Client: The target is a MazG nucleotide pyrophosphohydrolase domain-containing protein from Streptomycetaceae.

Target sequence: MDSRTWESVDHLVAWLDEQSTQSPREERLLRLLKLSEEVGEVGAAVIGATGQNPRKGVTHTWEDVQHELCDVVFSALVALRTLTPDAARVFADRLAYVEQRSAASRRPIDGPRETAAKSPEKAPDRAPDKSPEEA

Starting binder: SEAEEKRRANRQAGIQHVFAILRRGIARYRRQVAAARGAGGVLSEAQKRRQIKAFRANFRFQKAIGKELLESLFEGVGTPANEAEMQRLLSV

Predicted starting complex, target first:
């Protein structure tokens, strides 16, 4: 991640903190709530790009999806920086962990060589099912 | 006191901000579900179910954060009107 990106995130979070009228805990929750909204916008853009609504057809481009993804990434960086002044280091450490886990998964298992443990067991990411209310 | 009145006004503004975010989330969720249900010929029934499940998960995530934030903001401004609106939005 470019250091200029982290500098921009630092400046925006400082500005948001100056404008805030809520407690730090409430600001953390609000910034996470805004991240959830941006994730929803990705879904809306994908629906438009694939033409899933037959009455409307294709209403978005995959470039629109890219823009919404950028908004998700930016919102996530702001939320992370809100949680910790060490956001850049936390992200770098997590990236290194993910890269190490991926490399270990590719190694063949044989007797005379290192038998690397597989990545830590990860529970499937599944949202609980609930019937949607009337749209 | 003036300080208490200002704090209450700020908290009420925060509550209205959260309500606005949740209202937009409800509208988006309903549109997304309708679009998935109407995608006959584009999506299989299994694909429709998976998409709706993903939309619901994101909306439930948004509601969970919104609920926690609203409960925090309600200190000193938990009026019957605010509680009724919260209950209405979270019941979707």
């Amino acid at each position: 991640m470019d250091s200029r990106t982290w500098e921009s995130v630092d400046h925006l979070v400082a500005w948001l903190d100056e404008q805030s009228t809520q407690s730090p805990r409430e600001e953390r929750l609000l910034r996470l709530l805004k991240l959830s909204e941006e994730v929803g916008e990705v879904g809306a853009a994908v629906i438009g790009a694939t033409g899933q609504n037959p009455r409307k057809g294709v209403t978005h481009t995959w470039e629109d999806v890219q823009h919404e993804l950028c908004d998700v990434v930016f919102s996530a960086l702001v939320a992370l920086r809100t949680l910790t002044p060490d956001a850049a280091r936390v992200f770098a450490d997590r990236l290194a962990y993910v890269e190490q886990r991926s490399a270990a998964s590719r190694r063949p298992i044989d007797g005379p060589r290192e038998t690397a443990a597989k990545s830590p067991e990860k529970a499937p990411d599944r949202a609980p099912d609930k019937s949607p209310e009337e749209a | 006191s003036e300080a208490e009145e200002k704090r209450r006004a700020n908290r009420q503004a925060g509550i209205q901000h959260v309500f606005a975010i949740l209202r937009r989330g409800i509208a988006r969720y309903r549109r997304q579900v309708a679009a998935a249900r109407g995608a006959g010929g584009v999506l299989s029934e299994a694909q429709k179910r998976r998409q709706i499940k993903a939309f619901r998960a994101n909306f439930r995530f948004q509601k969970a954060i919104g609920k926690e934030l609203l409960e925090s903001l309600f200190e000193g401004v938990g009026t019957p009107a605010n509680e009724a609106e919260m209950q209405r939005l979270l019941s979707v």

Consultant: Every structure and binding effect discussed here is a computational prediction, not a measurement.

Client: How does changing the binder with I21W and A39L affect affinity?

Consultant: It probably lowers it sharply, and no reliable complex emerges. In the binder's first helix, I21 originally rests on target L33 and A39 on target Q52. Either larger side chain could crowd its site. The starting design remains the baseline.

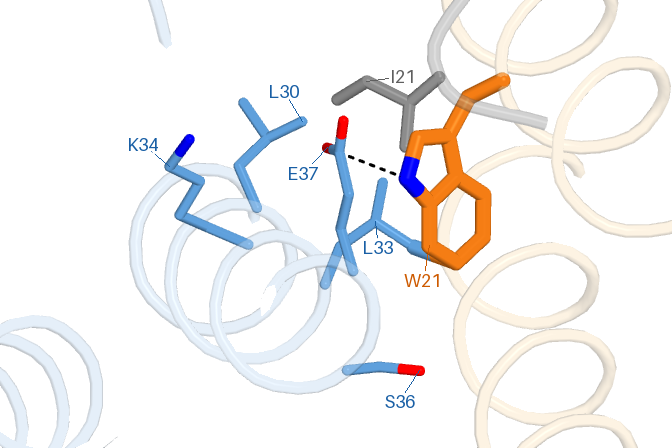
I21W near target L33, K34 and E37, with the old side chain gray, the new one orange and target residues blue. The close-ups each come from a single predicted structure, whose polar contacts are dashed; the description keeps to bonds found in a majority of the models.

Client: Do R31E and I65V improve binding, or are they a liability?

Consultant: They improve predicted binding, and both enter the baseline. R31 had no steady partner, while E31 forms a salt bridge with target K56, plausibly replacing repulsion with attraction. In the second helix, the smaller V65 keeps target L29 and L33 but loses L32. Binder N58 also gains a hydrogen bond to target S36. Neither change can be credited alone.

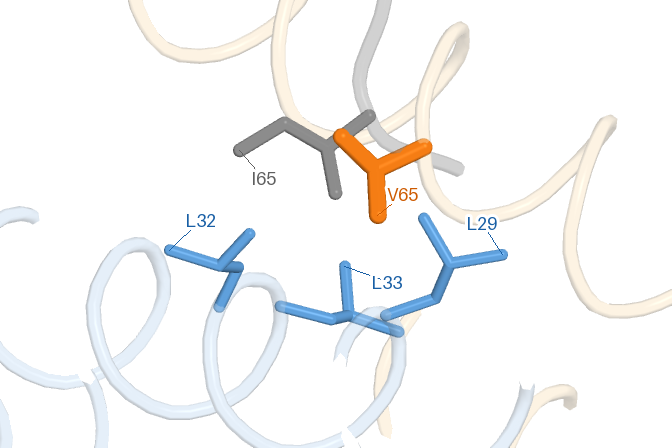
I65V beside target L29, L32 and L33.

Client: Do R28Q and R50N push affinity up or down?

Consultant: Neither direction, the predictions suggest, so the baseline stands. Binder R28's salt bridges to target E37 and E41 disappear, but Q28 hydrogen-bonds to the backbone of target G40, which may compensate. Binder position 50 has no steady contact either way.

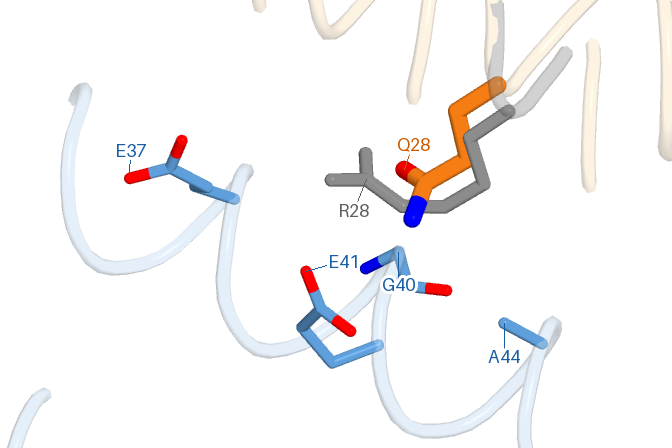
R28Q near target E37, G40 and E41.

Client: Quick question: do I21W and A35L make it bind better?

Consultant: No, predicted binding is far worse, with no dependable placement on the target. In the baseline, binder A35 nestles against target I47 and N53. Both variants containing W21 fail this way, suggesting that tryptophan is too bulky beside target L33, though it never appears alone.

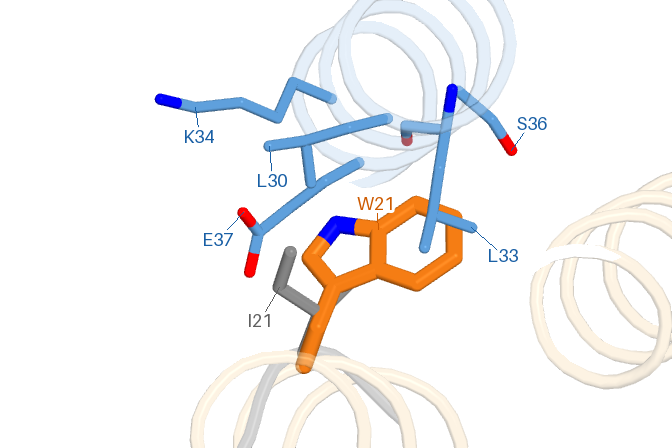
I21W near target L33, K34 and E37, with the variant laid onto the earlier design's pose.

Client: Judge the R11K and E68Y variant: does binding drop?

Consultant: Yes, it drops steeply in the prediction, leaving no trustworthy complex. Baseline R11 and E68 form salt bridges with target E26 and R25, respectively. Lysine keeps the positive charge, whereas tyrosine gives up the negative one, so I suspect E68Y more, without proof.

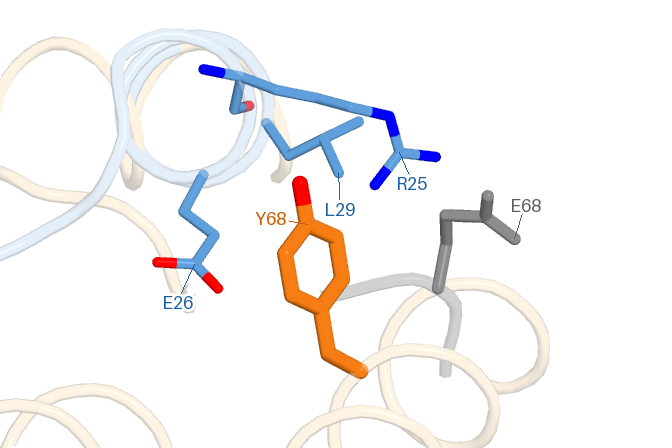
E68Y near target R25, E26 and L29, with the variant laid onto the earlier design's pose.

Client: What do A35I and L43Q do to affinity?

Consultant: They probably leave it unchanged, and neither is kept. I35 packs against target I47, Q52 and N53, but binder A39 and F55 lose their contacts with Q52 and I47, so the added bulk may just trade contacts. Binder loop position 43 only grazes target Q52, before and after.

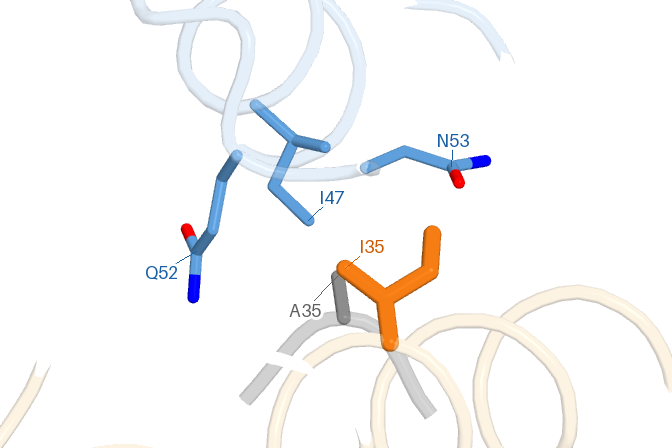
A35I beside target I47, Q52 and N53.

Client: Are N10T and E31K a help or a liability?

Consultant: A predicted liability. T10 leans on target T21 as N10 did, but K31 loses the salt bridge to target K56. The charge reversal is the likelier cause, consistent with that lysine favoring an acidic neighbor.

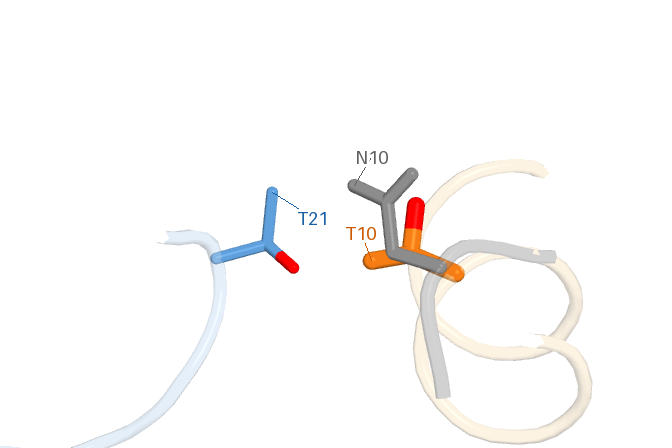
N10T beside target T21.

Client: In your view, which way do R28S and Q51E move affinity?

Consultant: Down, as modelled. Binder position 51 keeps its hydrogen bond to target Q52. S28, however, loses the bridges to target E37 and E41 and hardly reaches G40. Serine seems too short to supply the substitute bond that glutamine makes.

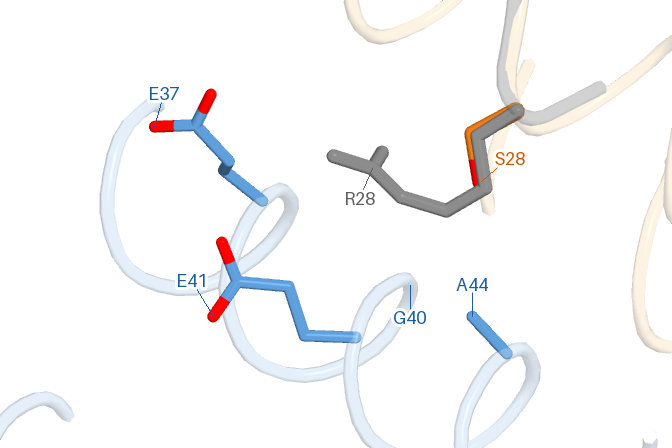
R28S near target E37, G40 and E41.

Client: Is binding any better with R11F and R50F?

Consultant: No, it is predicted to be much worse. F11 merely brushes target E26, where arginine made a salt bridge, and binder E68 and S72 lose packing nearby. Binder position 50 still has no steady partner, which points toward the lost charge pair.

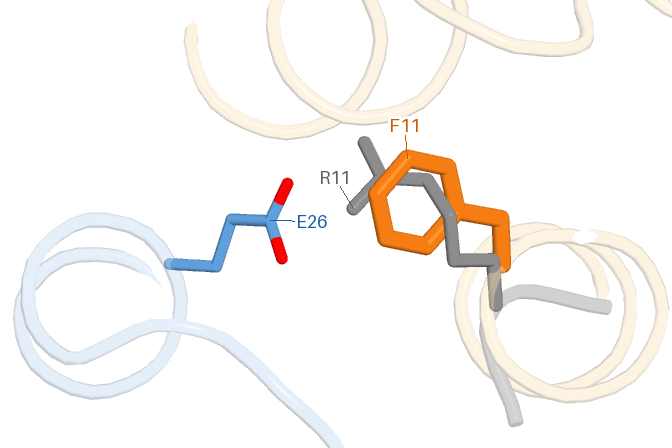
R11F beside target E26.

Client: Now judge G14F with Q51D: does binding fall?

Consultant: No, it holds steady in the prediction, and the baseline stays. Binder G14 scarcely met target Q22, whereas F14 lies against Q22, E27 and L30. The shorter D51 loses the hydrogen bond to target Q52. Gain and loss may cancel.

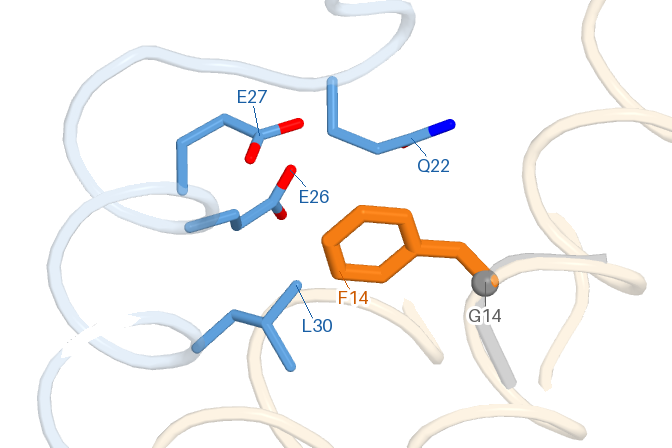
G14F near target Q22, E27 and L30.

Client: How does affinity respond to R24K and L73K?

Consultant: It probably falls a long way. K24 loses arginine's bridge to target E37. K73, replacing a leucine packed on target E26, gains a salt bridge there and a hydrogen bond to target Q22. But binder R11 loses its own bridge to E26, so the new lysine may displace an existing partner.

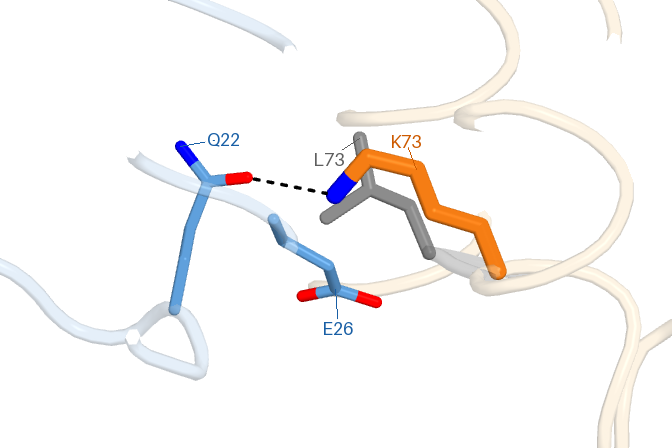
L73K beside target Q22 and E26.

Client: Do N58F and L69A help binding or hurt it?

Consultant: They hurt it badly in the prediction, and no convincing bound arrangement remains. Phenylalanine cannot make N58's side-chain hydrogen bond to target S36, and alanine is probably too small to cover target E26, L29 and L30 as L69 does. Either loss could be responsible.

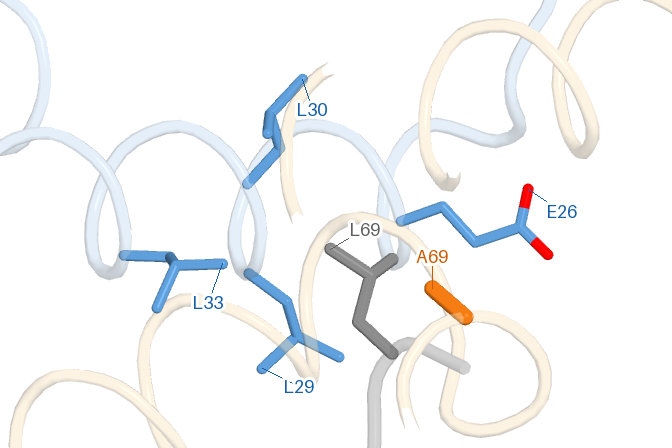
L69A near target E26, L29 and L30, with the variant laid onto the earlier design's pose.

Client: Would R28N and F61N send affinity up or down?

Consultant: Down, by the computed result. N28 manages a hydrogen bond to target E41 in place of arginine's salt bridges. N61 loses the packing that phenylalanine had on target S36. Both smaller side chains plausibly leave the interface less well filled.

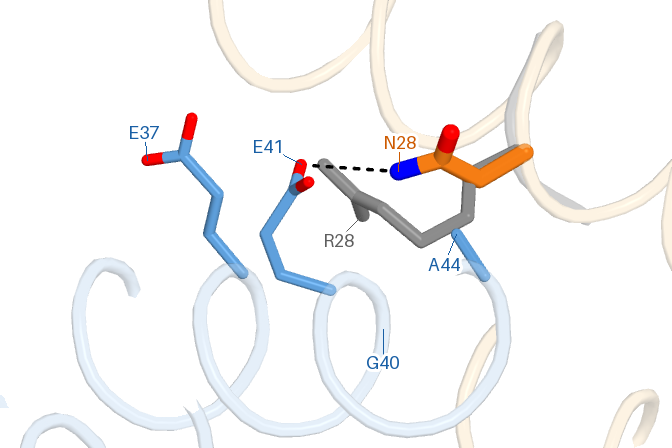
R28N near target E37, G40 and E41.

Client: Do R24A and E31P give tighter binding?

Consultant: No, predicted binding is weaker. The binder's salt bridges from these positions to target E37 and K56 both vanish, with nothing replacing them. Proline may also distort the first helix.

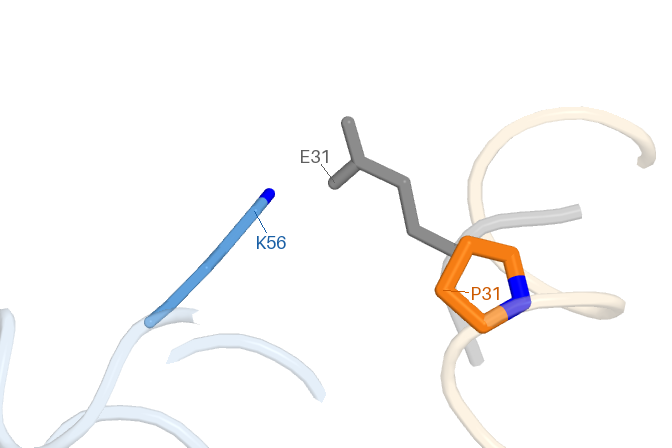
E31P beside target K56.

Client: Your verdict on V42L with A64R: does binding drop?

Consultant: No, it is predicted to climb, and this becomes the baseline. Loop residue L42 just reaches target G51 and Q52, where valine had no steady contact. Binder position 64 has none before or after. Elsewhere, binder Q62 gains a hydrogen bond to the backbone of target S36, and binder L73 meets target Q22. The changed residues' own contacts don't explain the gain.

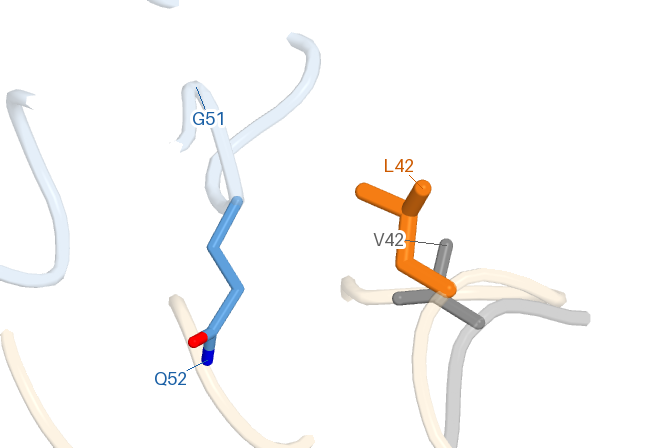
V42L near target G51 and Q52.

Client: How do R11K and R28L change affinity?

Consultant: They probably lower it. K11 preserves the bridge to target E26. L28 still packs on target G40 and E41 but cannot pair with E41's charge, and binder R24 switches from target E37 to E41. This acidic patch seems to prefer a polar partner at 28.

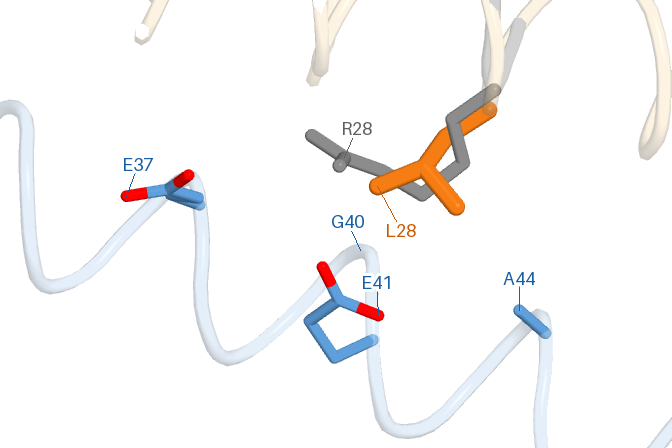
R28L near target E37, G40 and E41.

Client: Are A35M and L73P an improvement or a liability?

Consultant: A severe predicted liability, with no credible complex. Proline probably disrupts the second helix where L73 touches target Q22 and E26. Methionine could crowd A35's spot by target I47 and N53, although isoleucine is accommodated there.

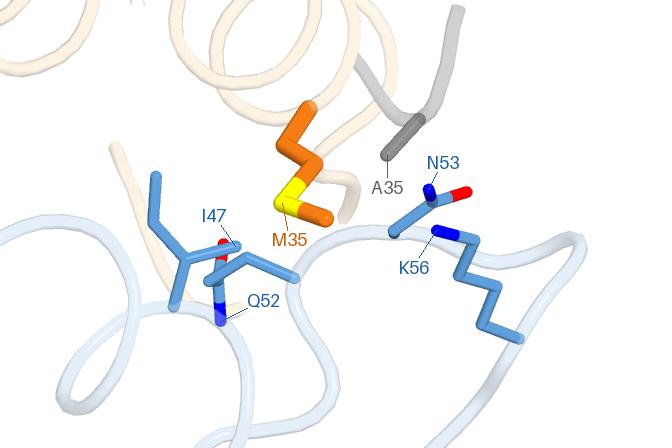
A35M near target I47, Q52 and N53.

Client: Which direction do A35L and L69I take affinity?

Consultant: Down, in the model. L35 retains target Q52 and N53 but loses I47, and binder E31 loses its bridge to target K56. I69 keeps target L29 and L30 while exchanging E26 for L33. Shape seems to matter beyond hydrophobicity, though the two effects can't be separated.

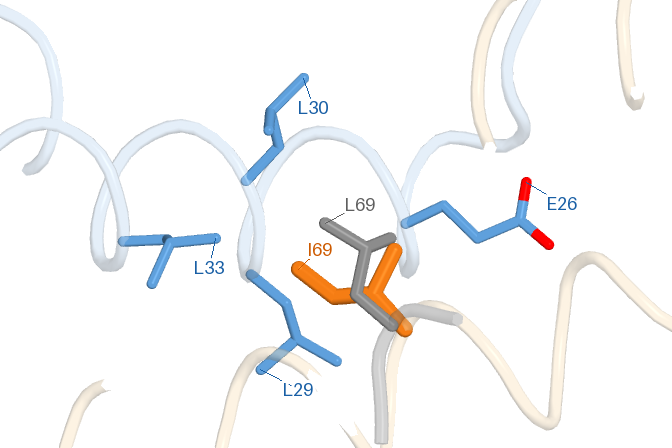
L69I near target E26, L29, L30 and L33.

Client: Do F61W and V65I make it bind better?

Consultant: No, predicted binding stays about the same, so neither is kept. W61 adds target L35 to its contact with S36. I65 reaches target L32 and L33 as well as valine's L29. Binder N58 loses its hydrogen bonds to target S36, perhaps offsetting the extra packing.

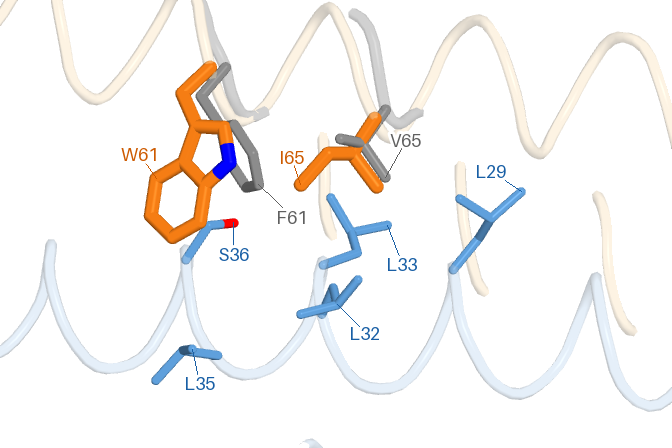
V65I and F61W near target L29, L32, L33, L35 and S36.

Client: Which design comes out best overall?

Consultant: The baseline carrying R31E, V42L, A64R and I65V. It is predicted to bind far better than the start, with a confidently modelled interface.

Final binder: SEAEEKRRANRQAGIQHVFAILRRGIARYREQVAAARGAGGLLSEAQKRRQIKAFRANFRFQKRVGKELLESLFEGVGTPANEAEMQRLLSV

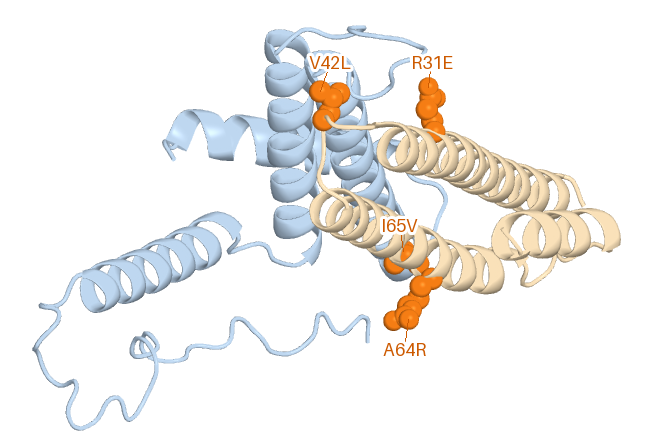
The final complex, with the target pale blue, the binder pale orange and side chains that differ from the start as orange spheres.

Client: What does this target want from a binder?

Consultant: The predictions favor a hydrophobic center bordered by matched charges, though paired changes make each position's role an inference. Binder I21, L69 and valine or isoleucine at 65 cover target L29, L30 and L33. An aromatic at 61 and polar N58 and Q62 meet target S36, while A35 and F55 sit against target I47.

Around these, they favor binder R11, R24 and R28 facing target E26, E37 and E41, and binder E31 and E68 facing target K56 and R25. Glutamine appears tolerable at 28. L42 and R64 are worth keeping together, although their role is unclear.

The predictions argue against tryptophan at 21, alanine at 69, proline within the helices, leucine or methionine at 35, and changes that break or compete with the existing salt bridges.